Reshaping a minibinder against a DUF4833 protein

The target, a DUF4833 domain-containing protein from Bacteroidota: MNTLQLTSLLFRVAIFSMTISACNSPVLLKWNPESFSDNSDVEIICDASEGNKDLLNYPGDVFVHLGVITNKSKNKDDWQYVKFKWGSREPEAKTIPAGKNKWKYKIKNIRNFFQVPNDEQIKSIAVLFRSGACIDIYCKVLRNSDGSNMYIPVNYEAAVTNK

The starting binder, 89 residues long: QKQQIKQLAEQLQQQIQNIEQQPPAPPNDNPDQPPSAEQQAKSMQKILKKLQQKVKNDPDGSKDPELRRMLRMLERMLKRLERKIRRQQ

Folding the sequences together gives this model.
């Protein structure tokens, strides 16, 4: 008589448990707005208590290293239009502290920032946060826990069709 | 200072472990892209050689058996890392 109700209750409990776990997790990388086009501004916030933790408790200035993945990129490691030279301390690349182990960086008008030609599609922003203190090419670098680089999707449908 | 050398040695140990966890990636020669794991390991070898030189030239450090053990361990870890990276490429 109530077999369907019992299975529905068990299904709801399982779903509830999954959402609770997701809400409690700290987030390595956030961005605002959550969805944006290649003409938008975006603010990126990292949390070094997550990921590979390479910047955990780092006391110095933190800088970004940025590029894009476009329709001309050969793979996700083929960063195009890279903005800054590796290891440099250019003032424009410097992040702003955003709390303990957190740094933020704002990009104004993504296509203009990277100087991507209008006929080239931007698929994602490739981003690293690195120590300002580097020895040779060695810097501390915040990445995912598996060591892979971080990428932020760009809504290319909105950008392409925004006539 | 001997304590500064020890702190940098501890940093190198952590970084070797971080590089070992990175997924395989094709090598890149583009200076604008982030350094590959191979390039990072070569940079760490240069740093280790400089630390070894500083310890050799420091009368207190050259006689510290704990510091010598740390530097030998780092050298072995880097050699293992370089072999692992080569096998993955």
């Amino acid at each position: 008589m109530n077999t369907l109700q019992l299975t529905s209750l068990l299904f709801r409990v399982a779903i509830f448990s999954m959402t609770i776990s997701a809400c409690n997790s700290p987030v390595l990388l956030k961005w605002n707005p959550e969805s944006f086009s290649d003409n938008s501004d975006v603010e990126i916030i990292c949390d070094a208590s997550e990921g590979n933790k390479d910047l955990l408790n780092y006391p110095g200035d933190v800088f970004v290293h940025l590029g894009v993945i476009t329709n001309k990129s050969k793979n996700k490691d083929d960063w195009q239009y890279v903005k800054f030279k590796w290891g440099s301390r250019e003032p424009e690349a410097k992040t702003i502290p955003a709390g303990k182990n957190k740094w933020k960086y704002k990009i104004k008008n993504i296509r203009n920032f990277f100087q991507v030609p209008n006929d080239e599609q931007i698929k994602s922003i490739a981003v690293l946060f690195r120590s300002g203190a580097c020895i040779d090419i060695y810097c501390k670098v915040l990445r995912n826990s598996d060591g892979s680089n971080m990428y932020i999707p760009v809504n290319y449908e909105a950008a392409v069709t925004n006539k | 200072q001997k304590q500064q050398i020890k702190q940098l040695a501890e940093q190198l140990q952590q970084q070797i472990q971080n590089i070992e966890q990175q997924p395989p990636a094709p090598p890149n020669d583009n200076p604008d892209q982030p350094p590959s794991a191979e390039q990072q390991a070569k940079s760490m070898q240069k740093i280790l050689k400089k630390l070894q030189q500083k310890v050799k030239n420091d009368p207190d450090g050259s006689k510290d058996p704990e510091l010598r053990r740390m530097l030998r361990m780092l050298e072995r870890m880097l050699k293992r890392l370089e072999r692992k990276i080569r096998r993955q490429q």

The site has two main patches. A binder loop rests Pro34 against target His65, Trp79, Trp86 and Leu128, while the binder's first two helices meet target Ile135, Asp136, Ile137 and Tyr138, a largely hydrophobic loop segment with one acid.

All structures here, and all judgments of whether a change strengthens, weakens or preserves binding, are computed rather than measured. Each mutant is made from the best binder so far, called the parent, and compared with it.

1. Gln40, in the binder's second helix, only grazes target Ile137. What does changing Gln40 to Leu do to binding? It is predicted to enhance binding, and this mutant becomes the parent. Leu40 lies against target Ile137 and Tyr138, whose nonpolar surfaces probably suit a hydrocarbon side chain better than an amide.

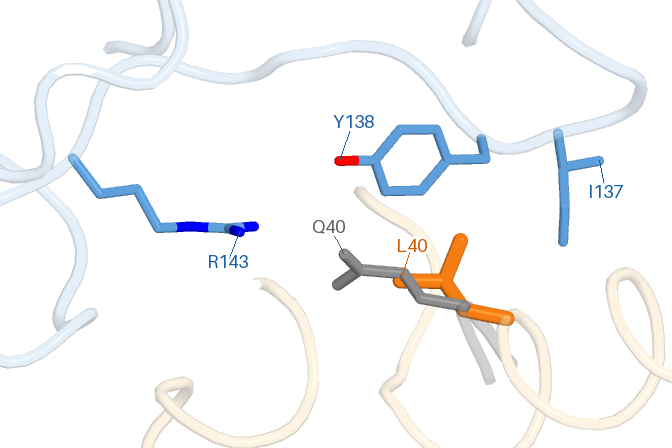
Gln40 to Leu, with the old side chain gray, the new one orange, and target Ile137, Tyr138 and Arg143 blue. Only one of the repeated predictions is pictured each time, with dashes for its possible hydrogen bonds; the text goes by what most predictions agree on, which may be fewer bonds.

2. Consider Pro34 to Tyr with Ser43 to Asn. The loop proline meets target His65, Trp79, Trp86 and Leu128; the second-helix serine hydrogen-bonds to target Asp136 and touches Ile137. Does the pair raise, lower or preserve binding? It sharply lowers predicted binding, and the parent stays. No reliable pose emerges. Tyrosine may not fit where the compact proline ring does, but the two changes cannot be separated.

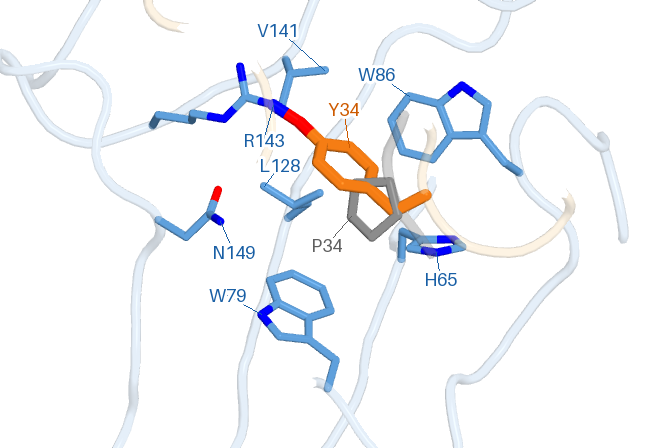
Pro34 to Tyr, with target His65, Trp79, Trp86 and Leu128.

3. Gln33, in the binder loop, leans on target Trp79 and hydrogen-bonds to its backbone. Does the Gln33 to Glu mutant bind the target better or worse than the parent? Far worse, by prediction, so the change is dropped. The binder cannot be placed with confidence. Glutamate's negative charge is plausibly repelled by nearby target Asp77 and Asp78.

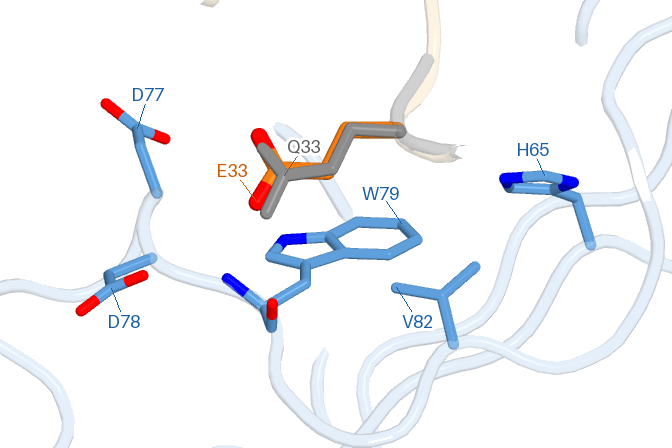
Gln33 to Glu, with target Asp77, Asp78 and Trp79.

4. Met44, in the second helix, rests on target Tyr138. Does the Met44 to Gln mutant gain or lose affinity? It gains predicted affinity and becomes the parent. Gln44 only brushes that tyrosine, so the contacts do not explain the gain.

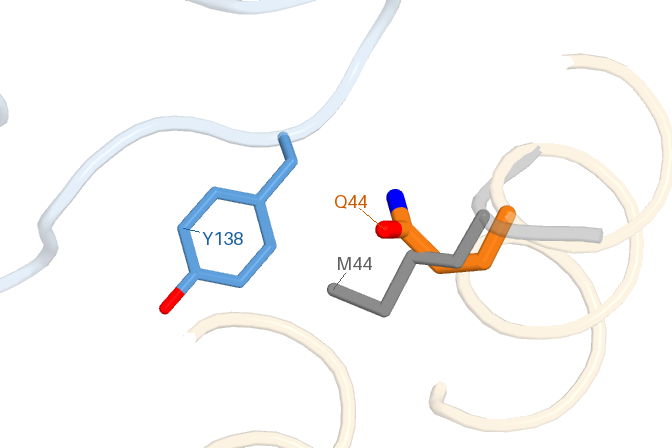
Met44 to Gln, beside target Tyr138.

5. Binder loop residue Asp32 touches target Val82 and makes a backbone hydrogen bond to target His65, while binder Leu40 covers target Ile137 and Tyr138. What do Asp32 to Phe and Leu40 to Lys do together? They greatly impair modelled binding, and neither is kept. No dependable pose results. Losing the acid, or putting a charge against a hydrophobic patch, could each contribute.

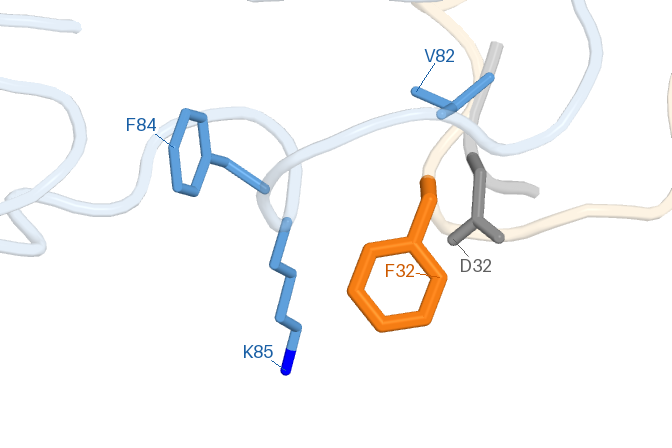
Asp32 to Phe, with target Val82, Phe84 and Lys85.

6. Consider Gln33 to Phe with Ile47 to Val. The glutamine touches and hydrogen-bonds to target Trp79; the second-helix isoleucine skims target Ile135 and Asp136. Is binding raised, lowered or preserved? It is predicted to be preserved, and the parent stays. Phe33 meets target Asp77 and Trp79, Val47 settles on target Ile135, and binder Ser43 gains packing against target Asp136. These contacts may offset the lost hydrogen bond.

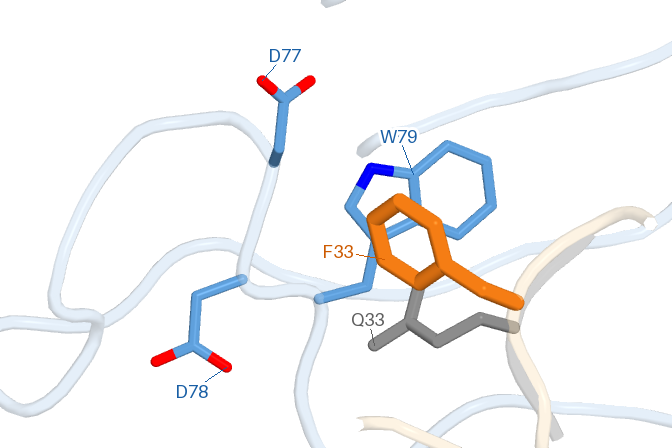
Gln33 to Phe, with target Asp77, Asp78 and Trp79.

7. Lys46, in the second helix, forms a salt bridge with target Asp136. Does Lys46 to Arg leave the binder holding the target better or worse than the parent does? Neither; computed binding is about equal, and lysine stays. Arginine forms the same bridge, suggesting that the positive charge matters more than the group carrying it.

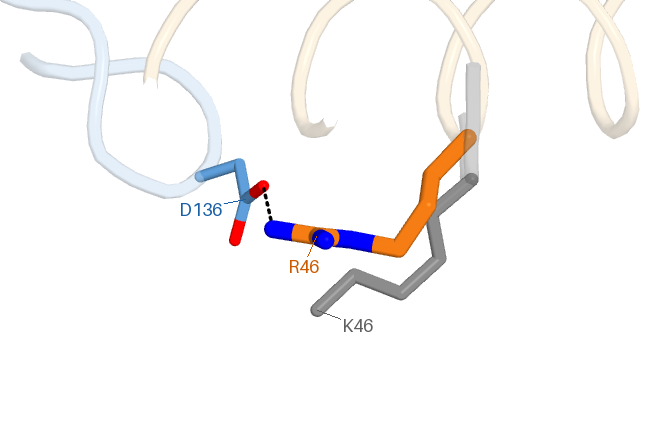
Lys46 to Arg, beside target Asp136.

8. Gln11, in the first helix, touches target Ile135, and binder Leu40 sits on target Ile137 and Tyr138. Does combining Gln11 to Arg with Leu40 to Phe gain or lose affinity? The predicted loss is large, and the parent is retained. The pose becomes uncertain. The phenyl ring may crowd the patch, but the new arginine could equally be responsible.

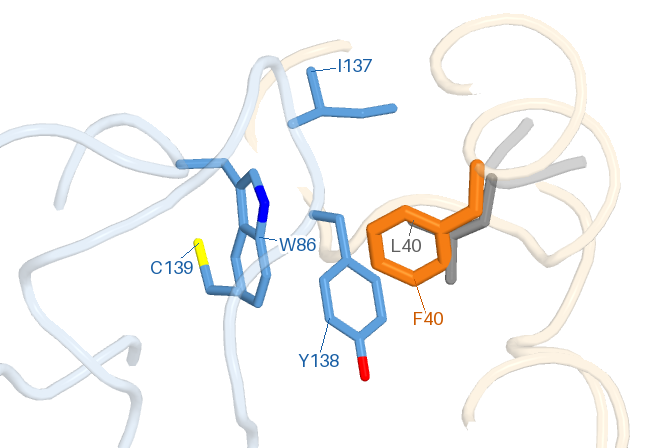
Leu40 to Phe, with target Trp86, Ile137 and Tyr138.

9. Pro23, in the binder loop, lies against target Asp146 and Gly147. What does Pro23 to Tyr do? It is expected to impair binding severely and is discarded. Tyr23 finds no lasting contact, and the binder shifts: its Gln15 and Asn18 lose their contacts with target Tyr138, and its Pro26 leaves target Asp77. Proline's rigid ring probably holds the loop in a shape that supports these contacts.

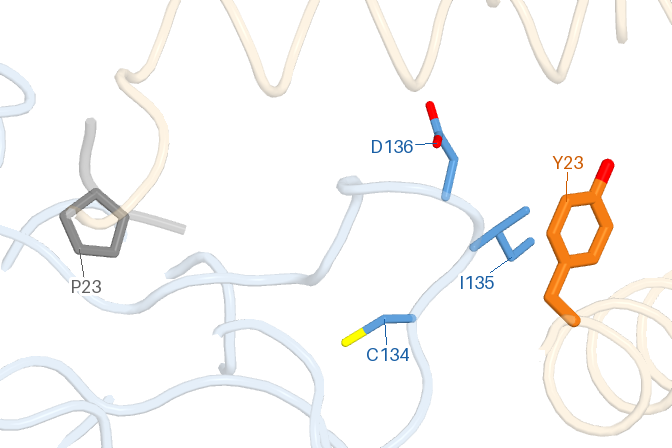
Pro23 to Tyr, with the parent laid onto the mutant's pose and target Cys134, Ile135 and Asp136 drawn.

10. Consider Gln22 to Thr, at a loop position that just reaches target Arg143. Does it raise, lower or preserve binding? It preserves modelled binding, and the parent stands. Threonine's contact with that arginine is equally faint, so this side chain seems to contribute little.

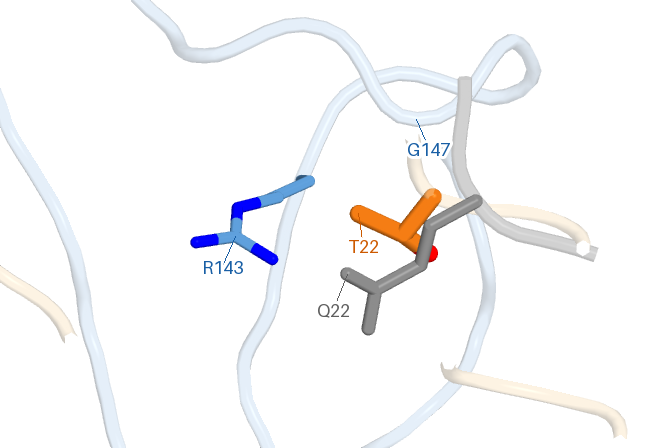
Gln22 to Thr, with target Arg143 and Gly147.

11. Binder Gln33 still leans on target Trp79 and bonds to its backbone. Compared with the parent, does the Gln33 to Leu mutant bind better or worse? Better, by prediction, and this is the new parent. Leu33 gives up the hydrogen bond but stays against the tryptophan, and binder Asp32 gains a salt bridge to target Lys85. The hydrogen bond thus appears dispensable, and a medium-sized hydrophobic group seems to suit the indole ring.

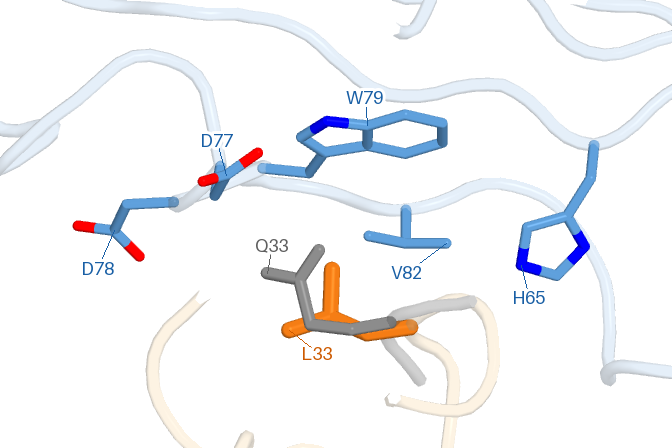
Gln33 to Leu, with target His65, Trp79 and Val82.

12. Binder Leu40 spans target Ile137 and Tyr138. Does the Leu40 to Val mutant gain or lose affinity? Neither is predicted, so leucine stays. Of the two, valine reaches only the tyrosine. Binder Gln15 gains contact with target Ile135 and binder Gln22 hydrogen-bonds to target Asn52, while the salt bridge to target Lys85 disappears. Gains and losses may cancel.

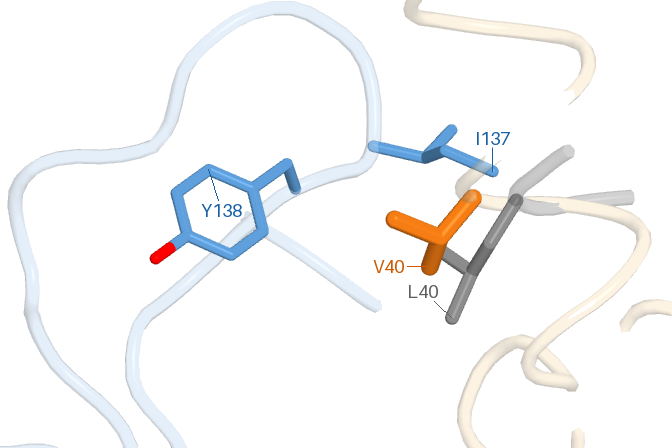
Leu40 to Val, with target Ile137 and Tyr138.

13. Binder Asp32 has a backbone hydrogen bond to target His65, touches target Val82 and pairs with target Lys85. What does Asp32 to Phe do alone? It impairs predicted binding, so aspartate stays. Phe32 keeps the backbone bond and lies against target Val82, Phe84 and Lys85. New hydrogen bonds join binder Asn18 to target Asp54, and the backbones of binder Pro31 and target Trp86. Losing the negative charge near target Lys85 may outweigh all these additions.

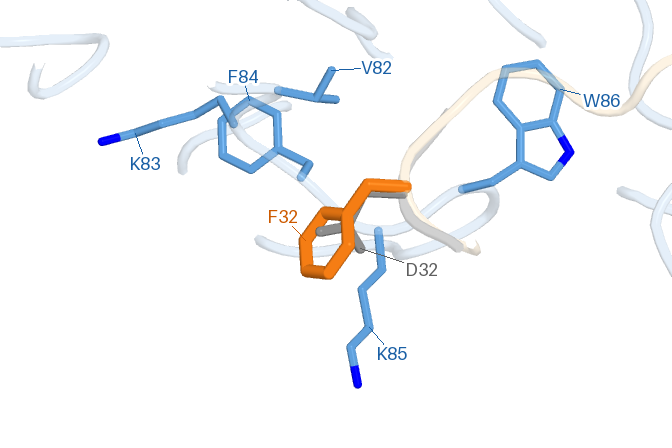
Asp32 to Phe, with target Val82, Phe84, Lys85 and Trp86.

14. Consider Gln39 to Met, where the second helix lightly touches target Ile137. Is binding raised, lowered or preserved? Computed binding is preserved, and the parent remains. Met39 sits more fully against the isoleucine, but extra packing here apparently adds little.

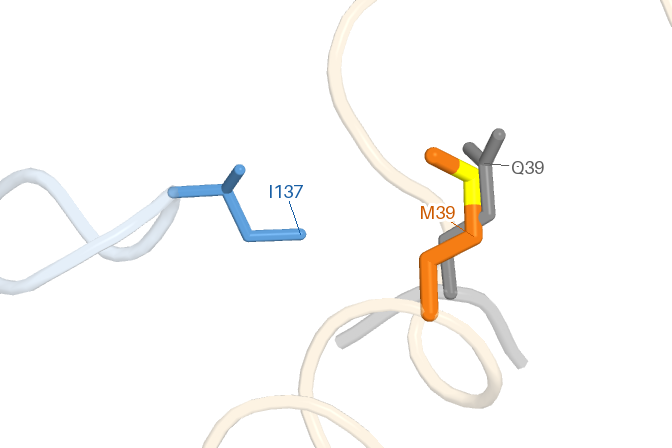
Gln39 to Met, beside target Ile137.

15. Gln15, in the first helix, rests on target Tyr138, and binder Ile47 grazes target Ile135. With Gln15 to Asn and Ile47 to Val, does the mutant bind the target better or worse than the parent? Better in the prediction, and both changes are carried forward. Asn15 keeps the tyrosine contact, while binder Val47 and Leu8 pack against target Ile135. Binder Gln44 now hydrogen-bonds to that isoleucine's backbone and presses on target Tyr138, although binder Asp32 loses its salt bridge to target Lys85. Shorter side chains may let the helices seat more closely, but neither change can be credited alone.

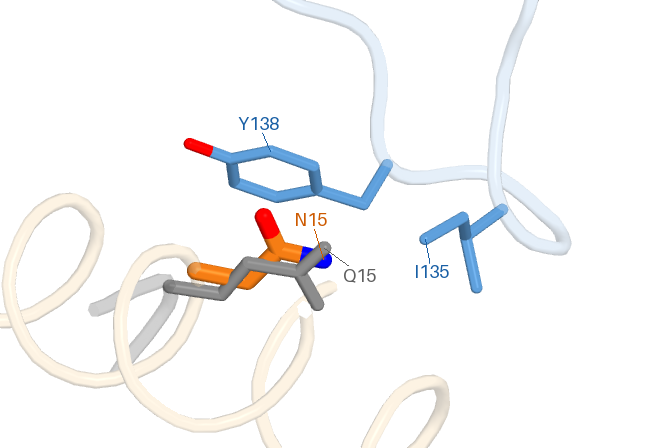
Gln15 to Asn, with target Ile135 and Tyr138.

16. Asn18, in the first helix, hydrogen-bonds to target Tyr138. Does the Asn18 to Asp mutant gain or lose affinity? Expected affinity is about the same, and asparagine stays. Asp18 keeps the bond but brings a negative charge near target Asp54, seemingly at little net cost.

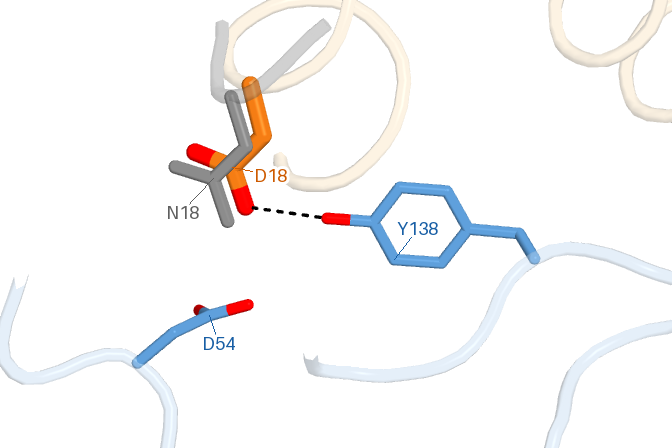
Asn18 to Asp, with target Asp54 and Tyr138.

17. Binder Gln39 makes only glancing contact with target Ile137. What does Gln39 to Ile do? It leaves predicted binding essentially unchanged and is not adopted. Ile39 also barely reaches that residue, consistent with a position at the rim of the interface.

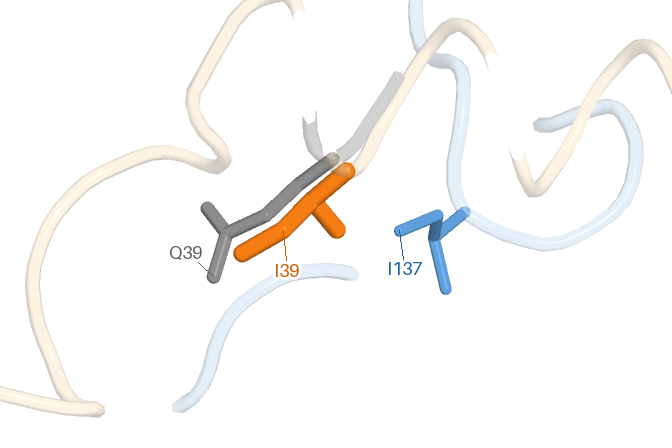
Gln39 to Ile, beside target Ile137.

The best design is mutant 15, which is predicted to bind far better than the starting binder and has a confidently modelled interface. It carries Gln15 to Asn, Gln33 to Leu, Gln40 to Leu, Met44 to Gln and Ile47 to Val.

Its sequence: QKQQIKQLAEQLQQNIQNIEQQPPAPPNDNPDLPPSAEQLAKSQQKVLKKLQQKVKNDPDGSKDPELRRMLRMLERMLKRLERKIRRQQ

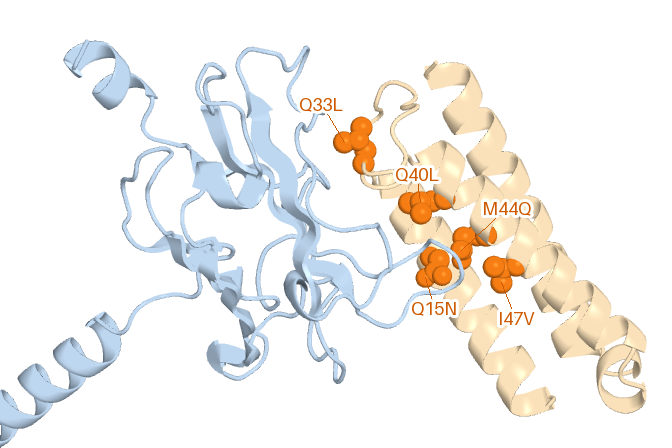
The whole final complex, with the target pale blue, the binder pale orange and the side chains that differ from the start as orange spheres.

In the binder loop, the predictions favor rigidity and modest hydrophobic bulk. That means Pro23 against target Gly147, Pro34 among the target's aromatic rings, and Pro35, which is never varied, against target Trp86 and Ile137. Leucine is the best residue tried at binder position 33, facing target Trp79, and aspartate is preferred to phenylalanine at 32.

On the helices, they favor aliphatic side chains over target Ile135, Ile137 and Tyr138: leucine or valine at binder position 40, and Val47 in company with Asn15. Polar binder residues complete the fit, with hydrogen bonds from Asn18, Ser43 and Gln44, and lysine or arginine at 46 opposite target Asp136. Binder positions 22 and 39 tolerate the changes tried without benefiting.

The predictions argue against an acid at binder position 33, tyrosine in place of Pro23, and phenylalanine at 32. Tyrosine at 34, asparagine at 43, arginine at 11, and lysine or phenylalanine at 40 also deserve caution, although each fares badly in a paired change and is never tested alone.